Researcher: The target is a haloacid dehalogenase-like hydrolase from Flavobacteriaceae: MKISFDFDSTLSEPEMQELALKFISKGVDVSVTTSRREKMQGLNFSNEDLFEVTDKLGINRDKVVFTNFNPKYQYLKDFDMHFDDDEVEINDINNFPIKCIGFFFEPKVNTNLEKQY

The starting antibody Fv, numbered sequentially along each chain, is: VH: QVQLQESGPGLVKPSETLSLTCTVSGGSLSGRIWSWIRQPPGKGLEWIGYIKVGVAANYNPSLRSRVTISVDTSKNQFSLKLSSVTAADTAVYYCARLRTGSPSDPDGQDIWGQGTMVTVSS VL: DIQMTQSPSSLSASVGDRVTITCQASQDVFDFLNWYQQKPGKAPKLLIYDANKLYTGVPSRFSGSGSGTDFTFTISSLQPEDIATYYCQQWGTPPLTFGLGTKVDIK

The two are predicted to dock like this:
């Protein structure tokens, strides 16, 4: 069983980190699939915040997939589940002919912020 | 081992509804993607649609106005209905579970029924 | 819809020959490309998945290459049992589309 989490407004949140740890404790293969860029020429770009969380959770860094703003369904054909706060990504995943099922996560910390991203 | 078998009438009159059933044995329908594909005689393969059970159904846009794919989990079956048929709908119809993940997984295999010929004739 | 242009439409070759079939997608399908073998009266069988990966139980004389829009299927040494029609199939963008097929015969 392979499961994926978005990072921003998803695995960055304590609720999703707890869920990921439950899956990991049961031996589930957990990855991160993020729209972030890994590196872009001419830009000082860091994913230290992401890697601090994945290191804390015990998610190997080679389990972090950077889509560079490409549609996530293109990276999820081997996954059973994906958790994300982006309704467009979830809708695309669920309508695409891959086994992966998208689960929408709505952060509860600030409802005004959930609609700006 | 999962097996798929198509069933339904082999002859359908023009303007009527083509109705086929795929019976799945040796596995569950739930949480999986189940497809219908057809092949007119001497021609290539055409995807009709799939159902992602409990989530979504998607249809070939060329057929979307006439096609419905549905599931009966109590019978472990999924079905195709194609309305207002014409001679152009004459084909071998296949049901399938198309591979989407690793084939080393028990549920990652590409599995097709044997196909059933449906003729649309006056 | 993504159109799959498959070439050639038919070919004849001798046992032991190298056979090459190509597919071109009208839009980028990344590596979401399969190759199927179909014998008369039978359902298609998957040979190559994700452009270049050999499906379980498929002989190693079959291979695939390419990504994006240009894909190649190869039989390194044609055998008599390889007489069939071969289809490429993209699933990178719905609707799923197939090439028109390549019929392979033995001389």
């Amino acid at each position: 069983m392979k499961i994926s989490f978005d990072f921003d407004s998803t695995l960055s949140e304590p609720e999703m980190q707890e869920l990921a740890l439950k899956f990991i404790s049961k031996g589930v293969d957990v990855s991160v699939t993020t729209s972030r860029r890994e590196k872009m020429q001419g830009l000082n770009f860091s994913n230290e915040d992401l890697f601090e969380v994945t290191d804390k959770l015990g998610i190997n860094r080679d389990k972090v997939v950077f889509t560079n703003f490409n549609p996530k369904y293109q990276y999820l054909k081997d996954f059973d589940m994906h958790f994300d706060d982006d309704e467009v990504e979830i809708n695309d995943i669920n309508n695409f002919p891959i086994k992966c099922i998208g689960f929408f996560f709505e952060p509860k910390v600030n409802t005004n912020l959930e609609k700006q991203y | 081992q999962v097996q798929l078998q198509e069933s339904g009438p082999g002859l359908v009159k023009p303007s009527e509804t083509l109705s086929l059933t795929c019976t799945v044995s040796g596995g569950s329908l739930s949480g999986r993607i189940w497809s219908w594909i057809r092949q007119p005689p001497g021609k290539g393969l055409e995807w009709i649609g799939y159902i992602k059970v409990g989530v979504a159904a998607n249809y070939n846009p060329s057929l979307r106005s006439r096609v419905t794919i549905s599931v009966d989990t109590s019978k472990n079956q999924f079905s195709l209905k194609l309305s207002s048929v014409t001679a152009a709908d004459t084909a071998v119809y296949y049901c399938a579970r198309l591979r989407t993940g690793s084939p080393s997984d028990p549920d990652g295999q590409d599995i097709w029924g044997q196909g059933t010929m449906v003729t649309v004739s006056s | 819809d993504i159109q799959m242009t498959q070439s050639p439409s038919s070919l004849s070759a001798s046992v032991g020959d190298r056979v090459t079939i190509t597919c071109q997608a009208s839009q980028d399908v990344f590596d979401f490309l399969n190759w199927y073998q179909q014998k008369p009266g039978k359902a298609p069988k998957l040979l190559i998945y994700d452009a270049n990966k050999l499906y379980t139980g498929v002989p190693s004389r079959f291979s695939g290459s390419g990504s994006g829009t240009d894909f190649t299927f190869t039989i390194s040494s044609l055998q008599p049992e390889d007489i069939a029609t071969y289809y490429c199939q993209q699933w990178g963008t719905p609707p799923l589309t197939f090439g028109l097929g390549t019929k392979v015969d033995i001389k």

Modeller: These structures and binding effects are model predictions, and experiments might show something different.

Researcher: What about heavy-chain T100->E + heavy-chain S102->T + light-chain D31->W? In CDR-H3, T100 rests against target I98 and hydrogen-bonds to the target's K99 backbone, while S102 grazes target D78. Light-chain D31 salt-bridges target K77.

Modeller: This variant is expected to reduce affinity, so the starting design stays as the template. No reliable pose emerges. Tryptophan cannot keep the salt bridge, which may contribute.

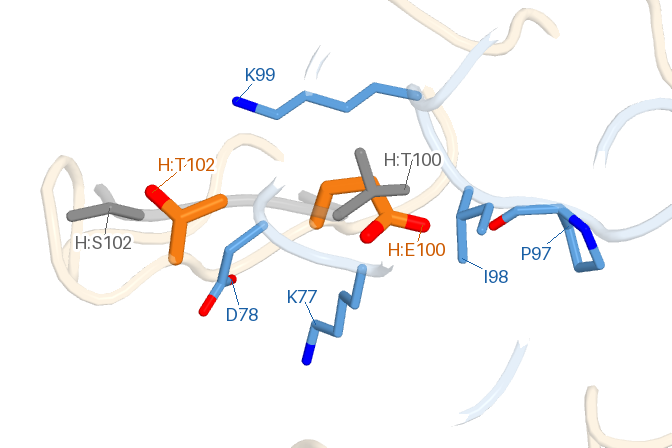
Heavy-chain T100->E + S102->T near target D78, I98 and K99, with old side chains gray, new ones orange and target residues blue. Dashes in these pictures mark polar contacts in a single prediction; a bond that most other predictions lack is treated as absent in the text.

Researcher: And heavy-chain K52->R + light-chain D50->E? The CDR-H2 lysine hydrogen-bonds to the backbone of target I93, F96, I98 and C100, and the CDR-L2 aspartate salt-bridges target K77.

Modeller: Reduced affinity is expected, and the pose is uncertain. Both charges are preserved, so geometry probably matters: arginine's broad, flat tip may not fit where backbone carbonyls surround lysine's compact ammonium group.

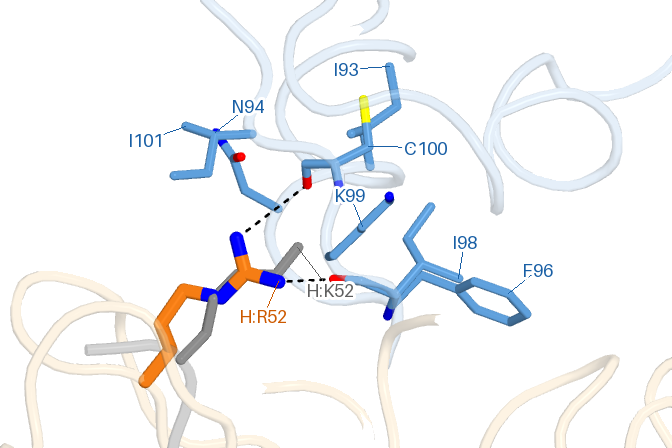
Heavy-chain K52->R beside target I93, F96, I98 and C100.

Researcher: How does heavy-chain A57->T + heavy-chain G101->N + light-chain T93->S fare? The alanine has no stable contact, the CDR-H3 glycine brushes target K77, D78 and K99, and the light-chain threonine skims target F96.

Modeller: It is expected to enhance affinity and becomes the template. Heavy-chain N101 settles against target D78 and K99, heavy-chain T57 grazes target N95, and light-chain S93 makes no lasting contact. Light-chain W91 gains target F96, though heavy-chain T100 loses its hydrogen bond. The asparagine plausibly fills space beside a polar loop, but its effect is not isolated.

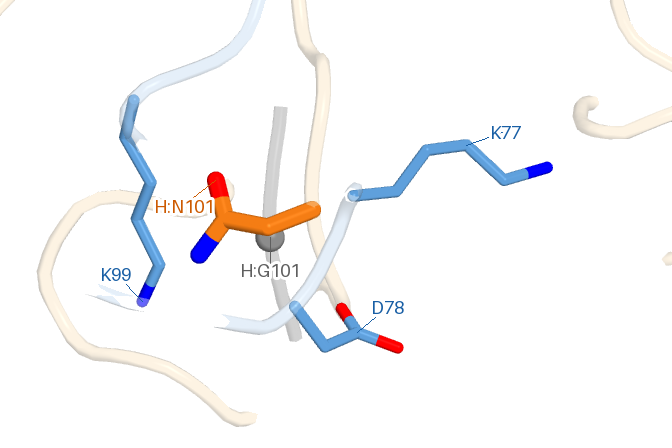
Heavy-chain G101->N with target K77, D78 and K99.

Researcher: Take light-chain F32->Y + G92->N. F32 in CDR-L1 lies against target Q74, K77 and F96, while G92 in CDR-L3 just reaches target Y73 and F96.

Modeller: The pair is expected to reduce affinity sharply. The tyrosine hydrogen-bonds to the target's Q74 backbone but leaves target F96, and the asparagine's backbone bonds to target Y73. Extra hydrogen bonds may not repay disturbed aromatic packing.

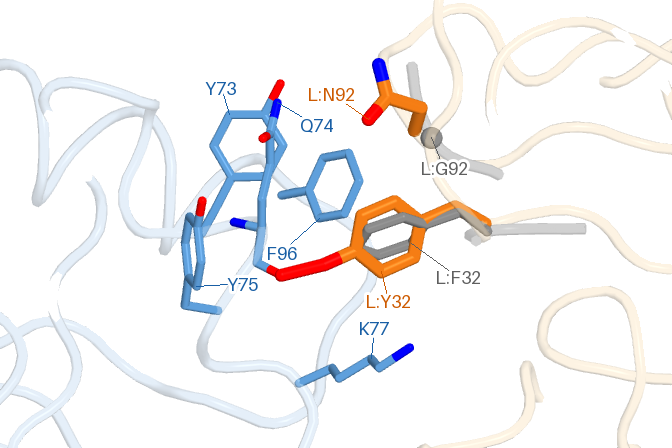
Light-chain F32->Y + G92->N near target Y73, Q74, K77 and F96.

Researcher: What of heavy-chain K52->R + light-chain D50->N + light-chain L96->A? The lysine bonds to the target's backbone, the aspartate pairs with target K77, and the CDR-L3 leucine brushes target P97.

Modeller: Greatly reduced affinity is expected, with no dependable pose. Neutral asparagine cannot form the salt bridge, which may compound a poor arginine fit.

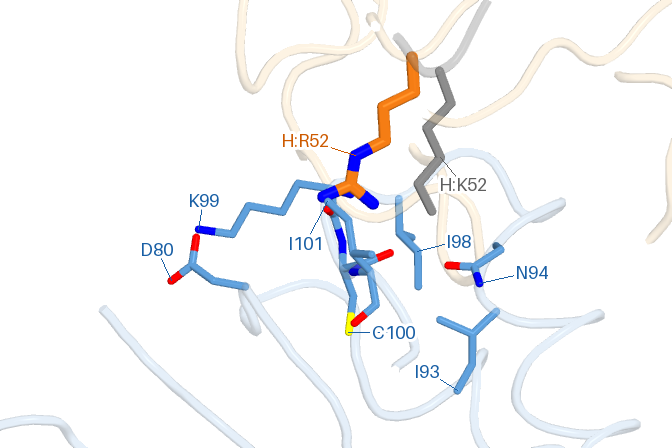
Heavy-chain K52->R overlaid on the template's pose, near target I93, I98 and C100.

Researcher: And heavy-chain Y50->H + light-chain D50->F + light-chain S93->T? The CDR-H2 tyrosine touches target P97 and hydrogen-bonds to the target's N95 backbone. The aspartate pairs with target K77, and the serine has no regular partner.

Modeller: These swaps are expected to reduce affinity strongly. The pose is unresolved, but phenylalanine removes the charge facing target K77, and histidine may be too short to make tyrosine's bond.

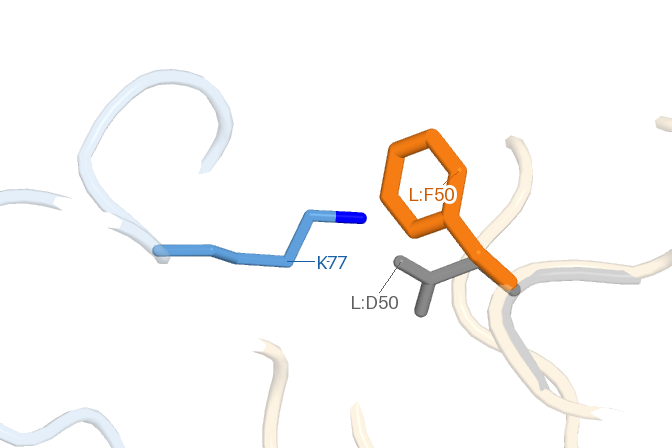
Light-chain D50->F overlaid on the template's pose, beside target K77.

Researcher: What happens with light-chain F30->L + P94->L? The CDR-L1 phenylalanine leans on target Q74, and the CDR-L3 proline on target F96.

Modeller: Affinity is expected to stay about the same, so the template is kept. Light-chain L30 still meets target Q74, while light-chain L94 meets target P97. Heavy-chain Y50 adds a hydrogen bond to the target's F96 backbone, and heavy-chain N58 adds one to target N95. Covering target Q74 apparently needs no aromatic ring.

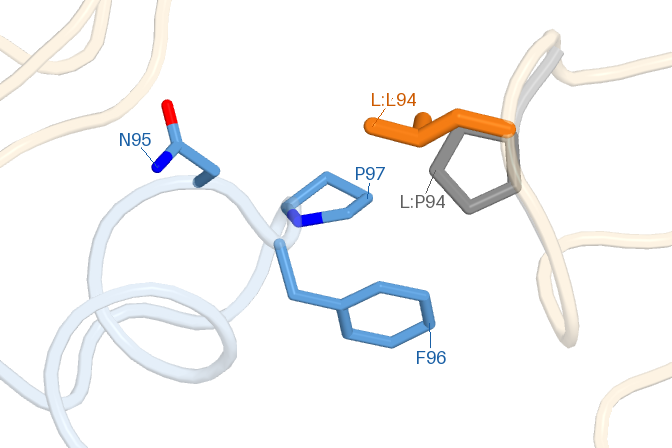
Light-chain P94->L with target N95, F96 and P97.

Researcher: Consider heavy-chain I33->A + light-chain F32->P. The CDR-H1 isoleucine sits against target P97 and I98, the phenylalanine against target Q74, K77 and F96.

Modeller: That is expected to reduce affinity severely, and no trustworthy pose results. Both swaps shrink nonpolar side chains that probably help seat the target, and proline may also distort CDR-L1.

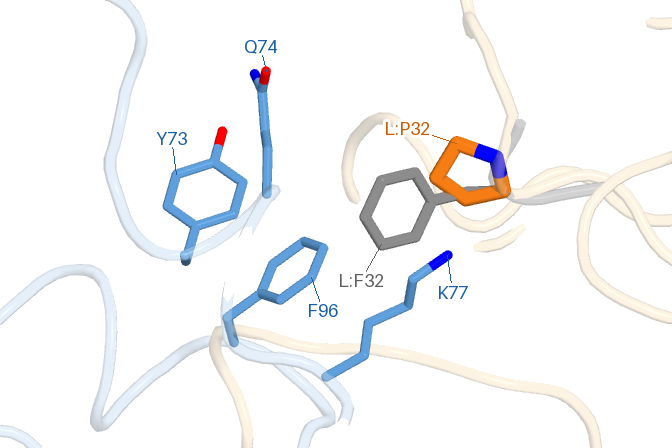
Light-chain F32->P overlaid on the template's pose, near target Q74, K77 and F96.

Researcher: How about heavy-chain T57->R + light-chain G92->L + light-chain L96->P? Their contacts are faint: threonine with target N95, glycine with target Y73 and F96, and leucine with target P97.

Modeller: A large reduction in affinity is expected. The pose moves, light-chain L92 meets target Q74, and neither the arginine nor the proline holds a contact. Added bulk or a constrained backbone may reshape CDR-L3.

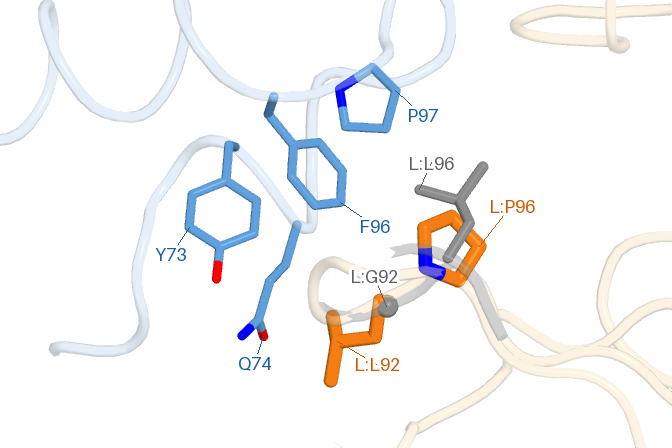
Light-chain G92->L + L96->P near target Y73, Q74, F96 and P97.

Researcher: And light-chain F30->L + Y55->E? The phenylalanine touches target Q74, while the CDR-L2 tyrosine has no stable target contact.

Modeller: Together they are expected to enhance affinity, and both enter the template. The leucine keeps target Q74, and the glutamate finds no partner. Light-chain W91 gains packing with target P97, as does heavy-chain S102 with target K99. Heavy-chain T100 and N101 lose packing with target I98 and K99 respectively, and heavy-chain S102 loses its backbone bond to target D78. These mixed changes do not clearly explain the gain.

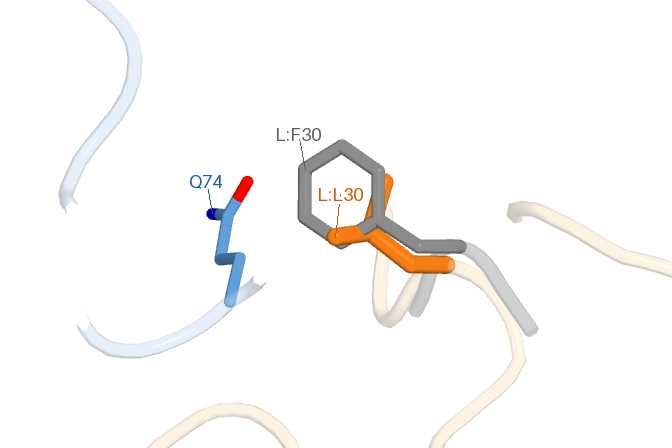
Light-chain F30->L beside target Q74.

Researcher: What does heavy-chain Y50->N + S104->N do? The tyrosine engages target P97 and the target's N95 backbone, and the CDR-H3 serine hydrogen-bonds to target D78 through both backbone and side chain.

Modeller: It is expected to reduce affinity greatly. The binder cannot be placed with confidence, but asparagine likely lacks the reach and packing surface of tyrosine.

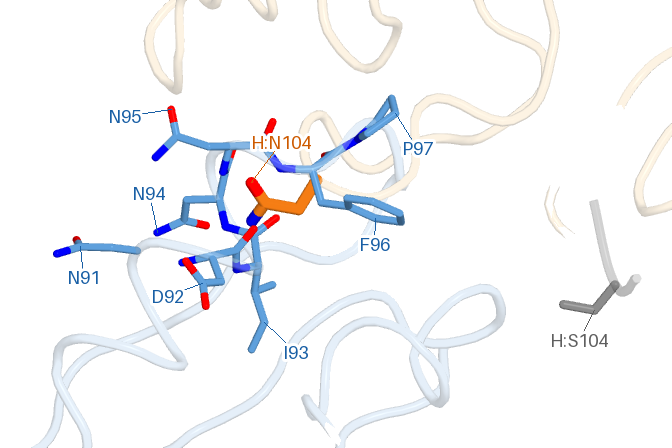
Heavy-chain S104->N overlaid on the template's pose, with target N91 through P97.

Researcher: Take heavy-chain S102->N + heavy-chain S104->D + light-chain F32->Y. Both serines hydrogen-bond to target D78, and the first also bonds to and rests against target K99. The phenylalanine covers target Q74, K77 and F96.

Modeller: The expected effect is reduced affinity. The asparagine only grazes target D78 and K99, and the aspartate loses contact, perhaps repelled by target D78. The tyrosine trades packing against target Q74 for a bond to its backbone.

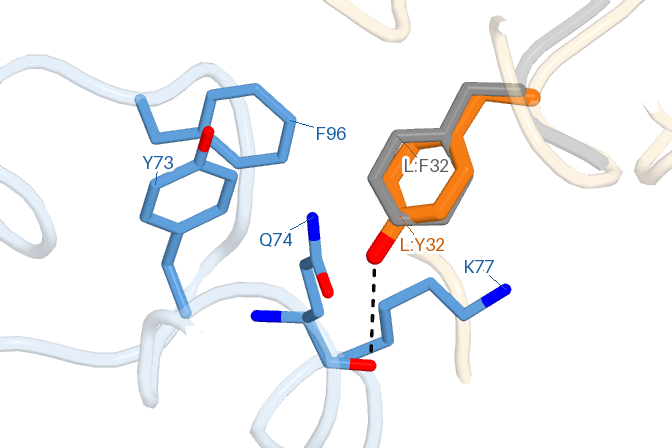
Light-chain F32->Y with target Y73, Q74, K77 and F96.

Researcher: And light-chain D31->S + W91->F + G92->R? The aspartate salt-bridges target K77, the CDR-L3 tryptophan spans target K77, F96, P97 and I98, and the glycine skims target Y73 and F96.

Modeller: This variant is expected to reduce affinity steeply, and its pose is unclear. A smaller ring, a missing salt bridge and a positive charge near target K77 could each contribute.

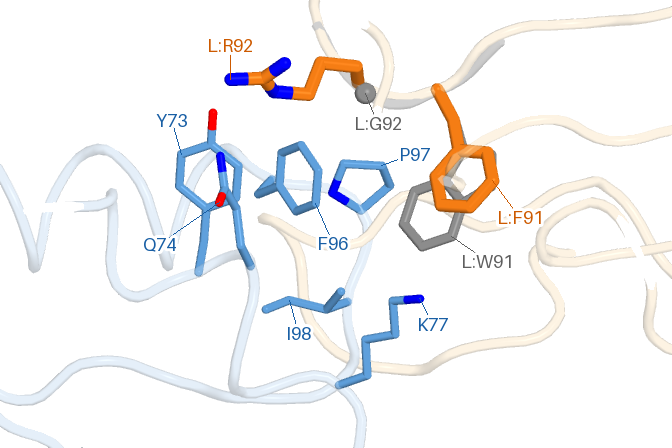
Light-chain W91->F + G92->R overlaid on the template's pose, near target Y73, K77, F96 and P97.

Researcher: What about heavy-chain R99->E + P103->Y, both in CDR-H3? The arginine has no lasting target contact, and the proline rests on target D78.

Modeller: Much reduced affinity is expected. The glutamate stays out of contact, and the tyrosine only brushes target K2, D78 and K99. Packing is lost between heavy-chain S102 and target K99, and between light-chain W91 and target P97. The original residues may support the loop's shape.

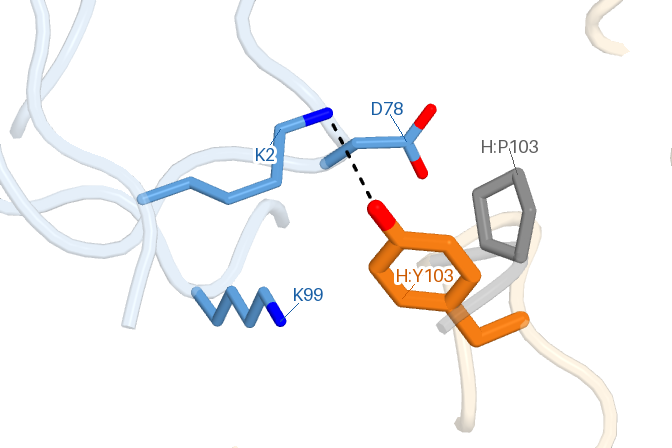
Heavy-chain P103->Y near target K2, D78 and K99.

Researcher: How does light-chain L30->F + F32->V fare? Both old residues touch target Q74, and the phenylalanine also meets target K77 and F96.

Modeller: It is expected to reduce affinity substantially, with no reliable pose. Earlier templates accommodate phenylalanine at light-chain position 30, so losing the ring at position 32 is the likelier cause.

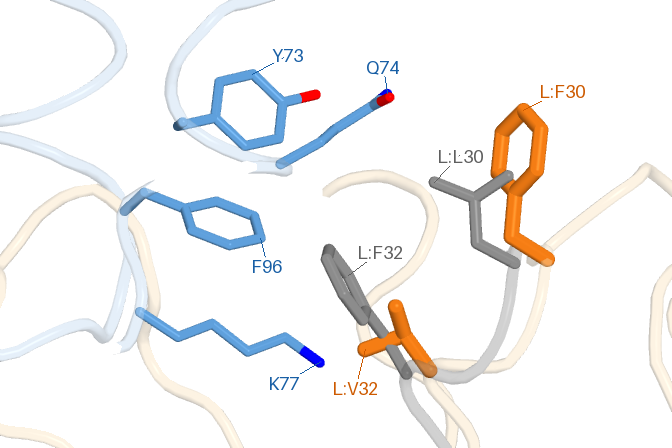
Light-chain L30->F + F32->V overlaid on the template's pose, near target Q74, K77 and F96.

Researcher: And heavy-chain T100->V + P106->E? In this template's CDR-H3, the threonine just reaches target K77 and the proline has no stable contact.

Modeller: The pair is expected to enhance affinity and joins the template. The valine lies against target K99, while the glutamate has no regular partner. Heavy-chain N101 and light-chain D50 gain packing with target K77, and that asparagine's backbone bonds to target K99, though heavy-chain S102 stops packing there. Valine may suit the lysine's hydrocarbon stem, but either swap could be responsible.

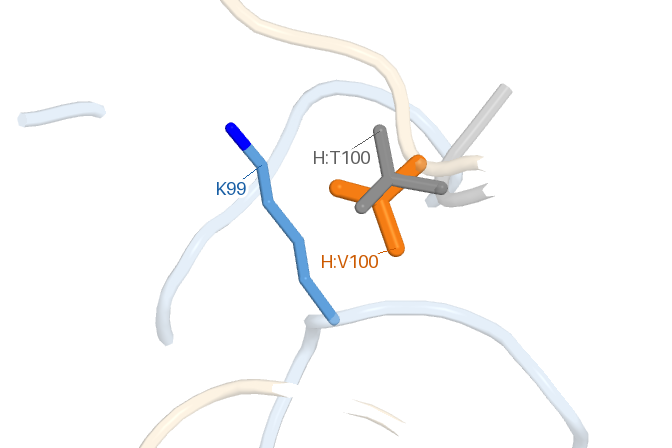
Heavy-chain T100->V beside target K99.

Researcher: What of heavy-chain N58->K + light-chain L96->S? The CDR-H2 asparagine hydrogen-bonds to the target's N95 backbone, and the leucine grazes target P97.

Modeller: They are expected to reduce affinity, so the template stands. The lysine touches target N95 without that bond, the serine makes no lasting contact, and light-chain P94 loses target F96. The missing bond and looser packing may both matter.

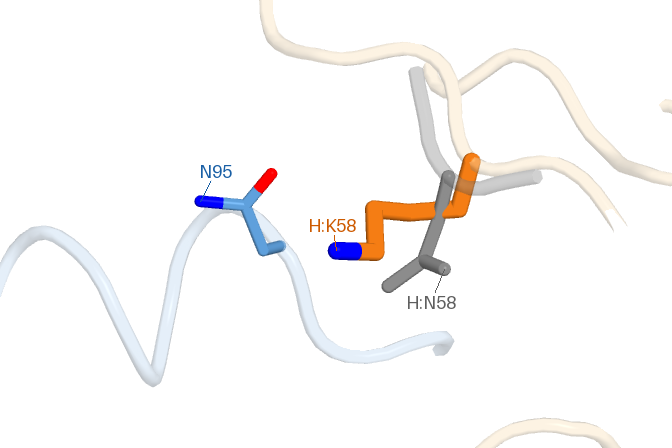
Heavy-chain N58->K beside target N95.

Researcher: Which design is best overall?

Modeller: The one carrying heavy-chain A57->T + T100->V + G101->N + P106->E and light-chain F30->L + Y55->E + T93->S. Together these swaps are expected to enhance affinity greatly over the start, and the interface is confidently predicted.

Its sequence is: VH: QVQLQESGPGLVKPSETLSLTCTVSGGSLSGRIWSWIRQPPGKGLEWIGYIKVGVATNYNPSLRSRVTISVDTSKNQFSLKLSSVTAADTAVYYCARLRVNSPSDEDGQDIWGQGTMVTVSS VL: DIQMTQSPSSLSASVGDRVTITCQASQDVLDFLNWYQQKPGKAPKLLIYDANKLETGVPSRFSGSGSGTDFTFTISSLQPEDIATYYCQQWGSPPLTFGLGTKVDIK

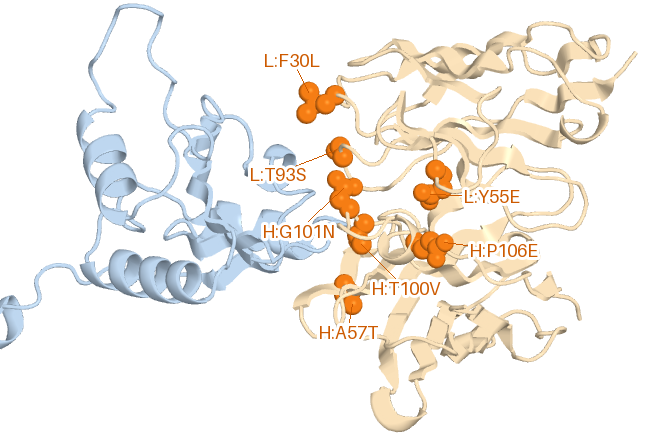
The whole final complex, with the target pale blue, the binder pale orange and side chains that differ from the start as orange spheres.

Researcher: What does this target want from a binder?

Modeller: The predictions favor hydrogen-bond donors for the target's backbone between I93 and C100, supplied by heavy-chain Y50, K52 and N58. They favor nonpolar packing around target F96, P97 and I98 from heavy-chain I33 and light-chain F32, W91 and P94, with light-chain L30 against target Q74. Light-chain D31 and D50 provide negative charge for target K77. In CDR-H3, the favored pairing is a small nonpolar V100 against target K99 and a neutral, polar N101 beside target K77 and D78.

Because swaps come in groups, blame on any one is tentative. Still, the predictions disfavor arginine at heavy-chain 52, shorter residues at heavy-chain 50, and replacing heavy-chain P103 or S104 near target D78. On the light chain, they disfavor adding a side chain at G92, replacing F32, W91 or L96, and altering either aspartate that holds target K77.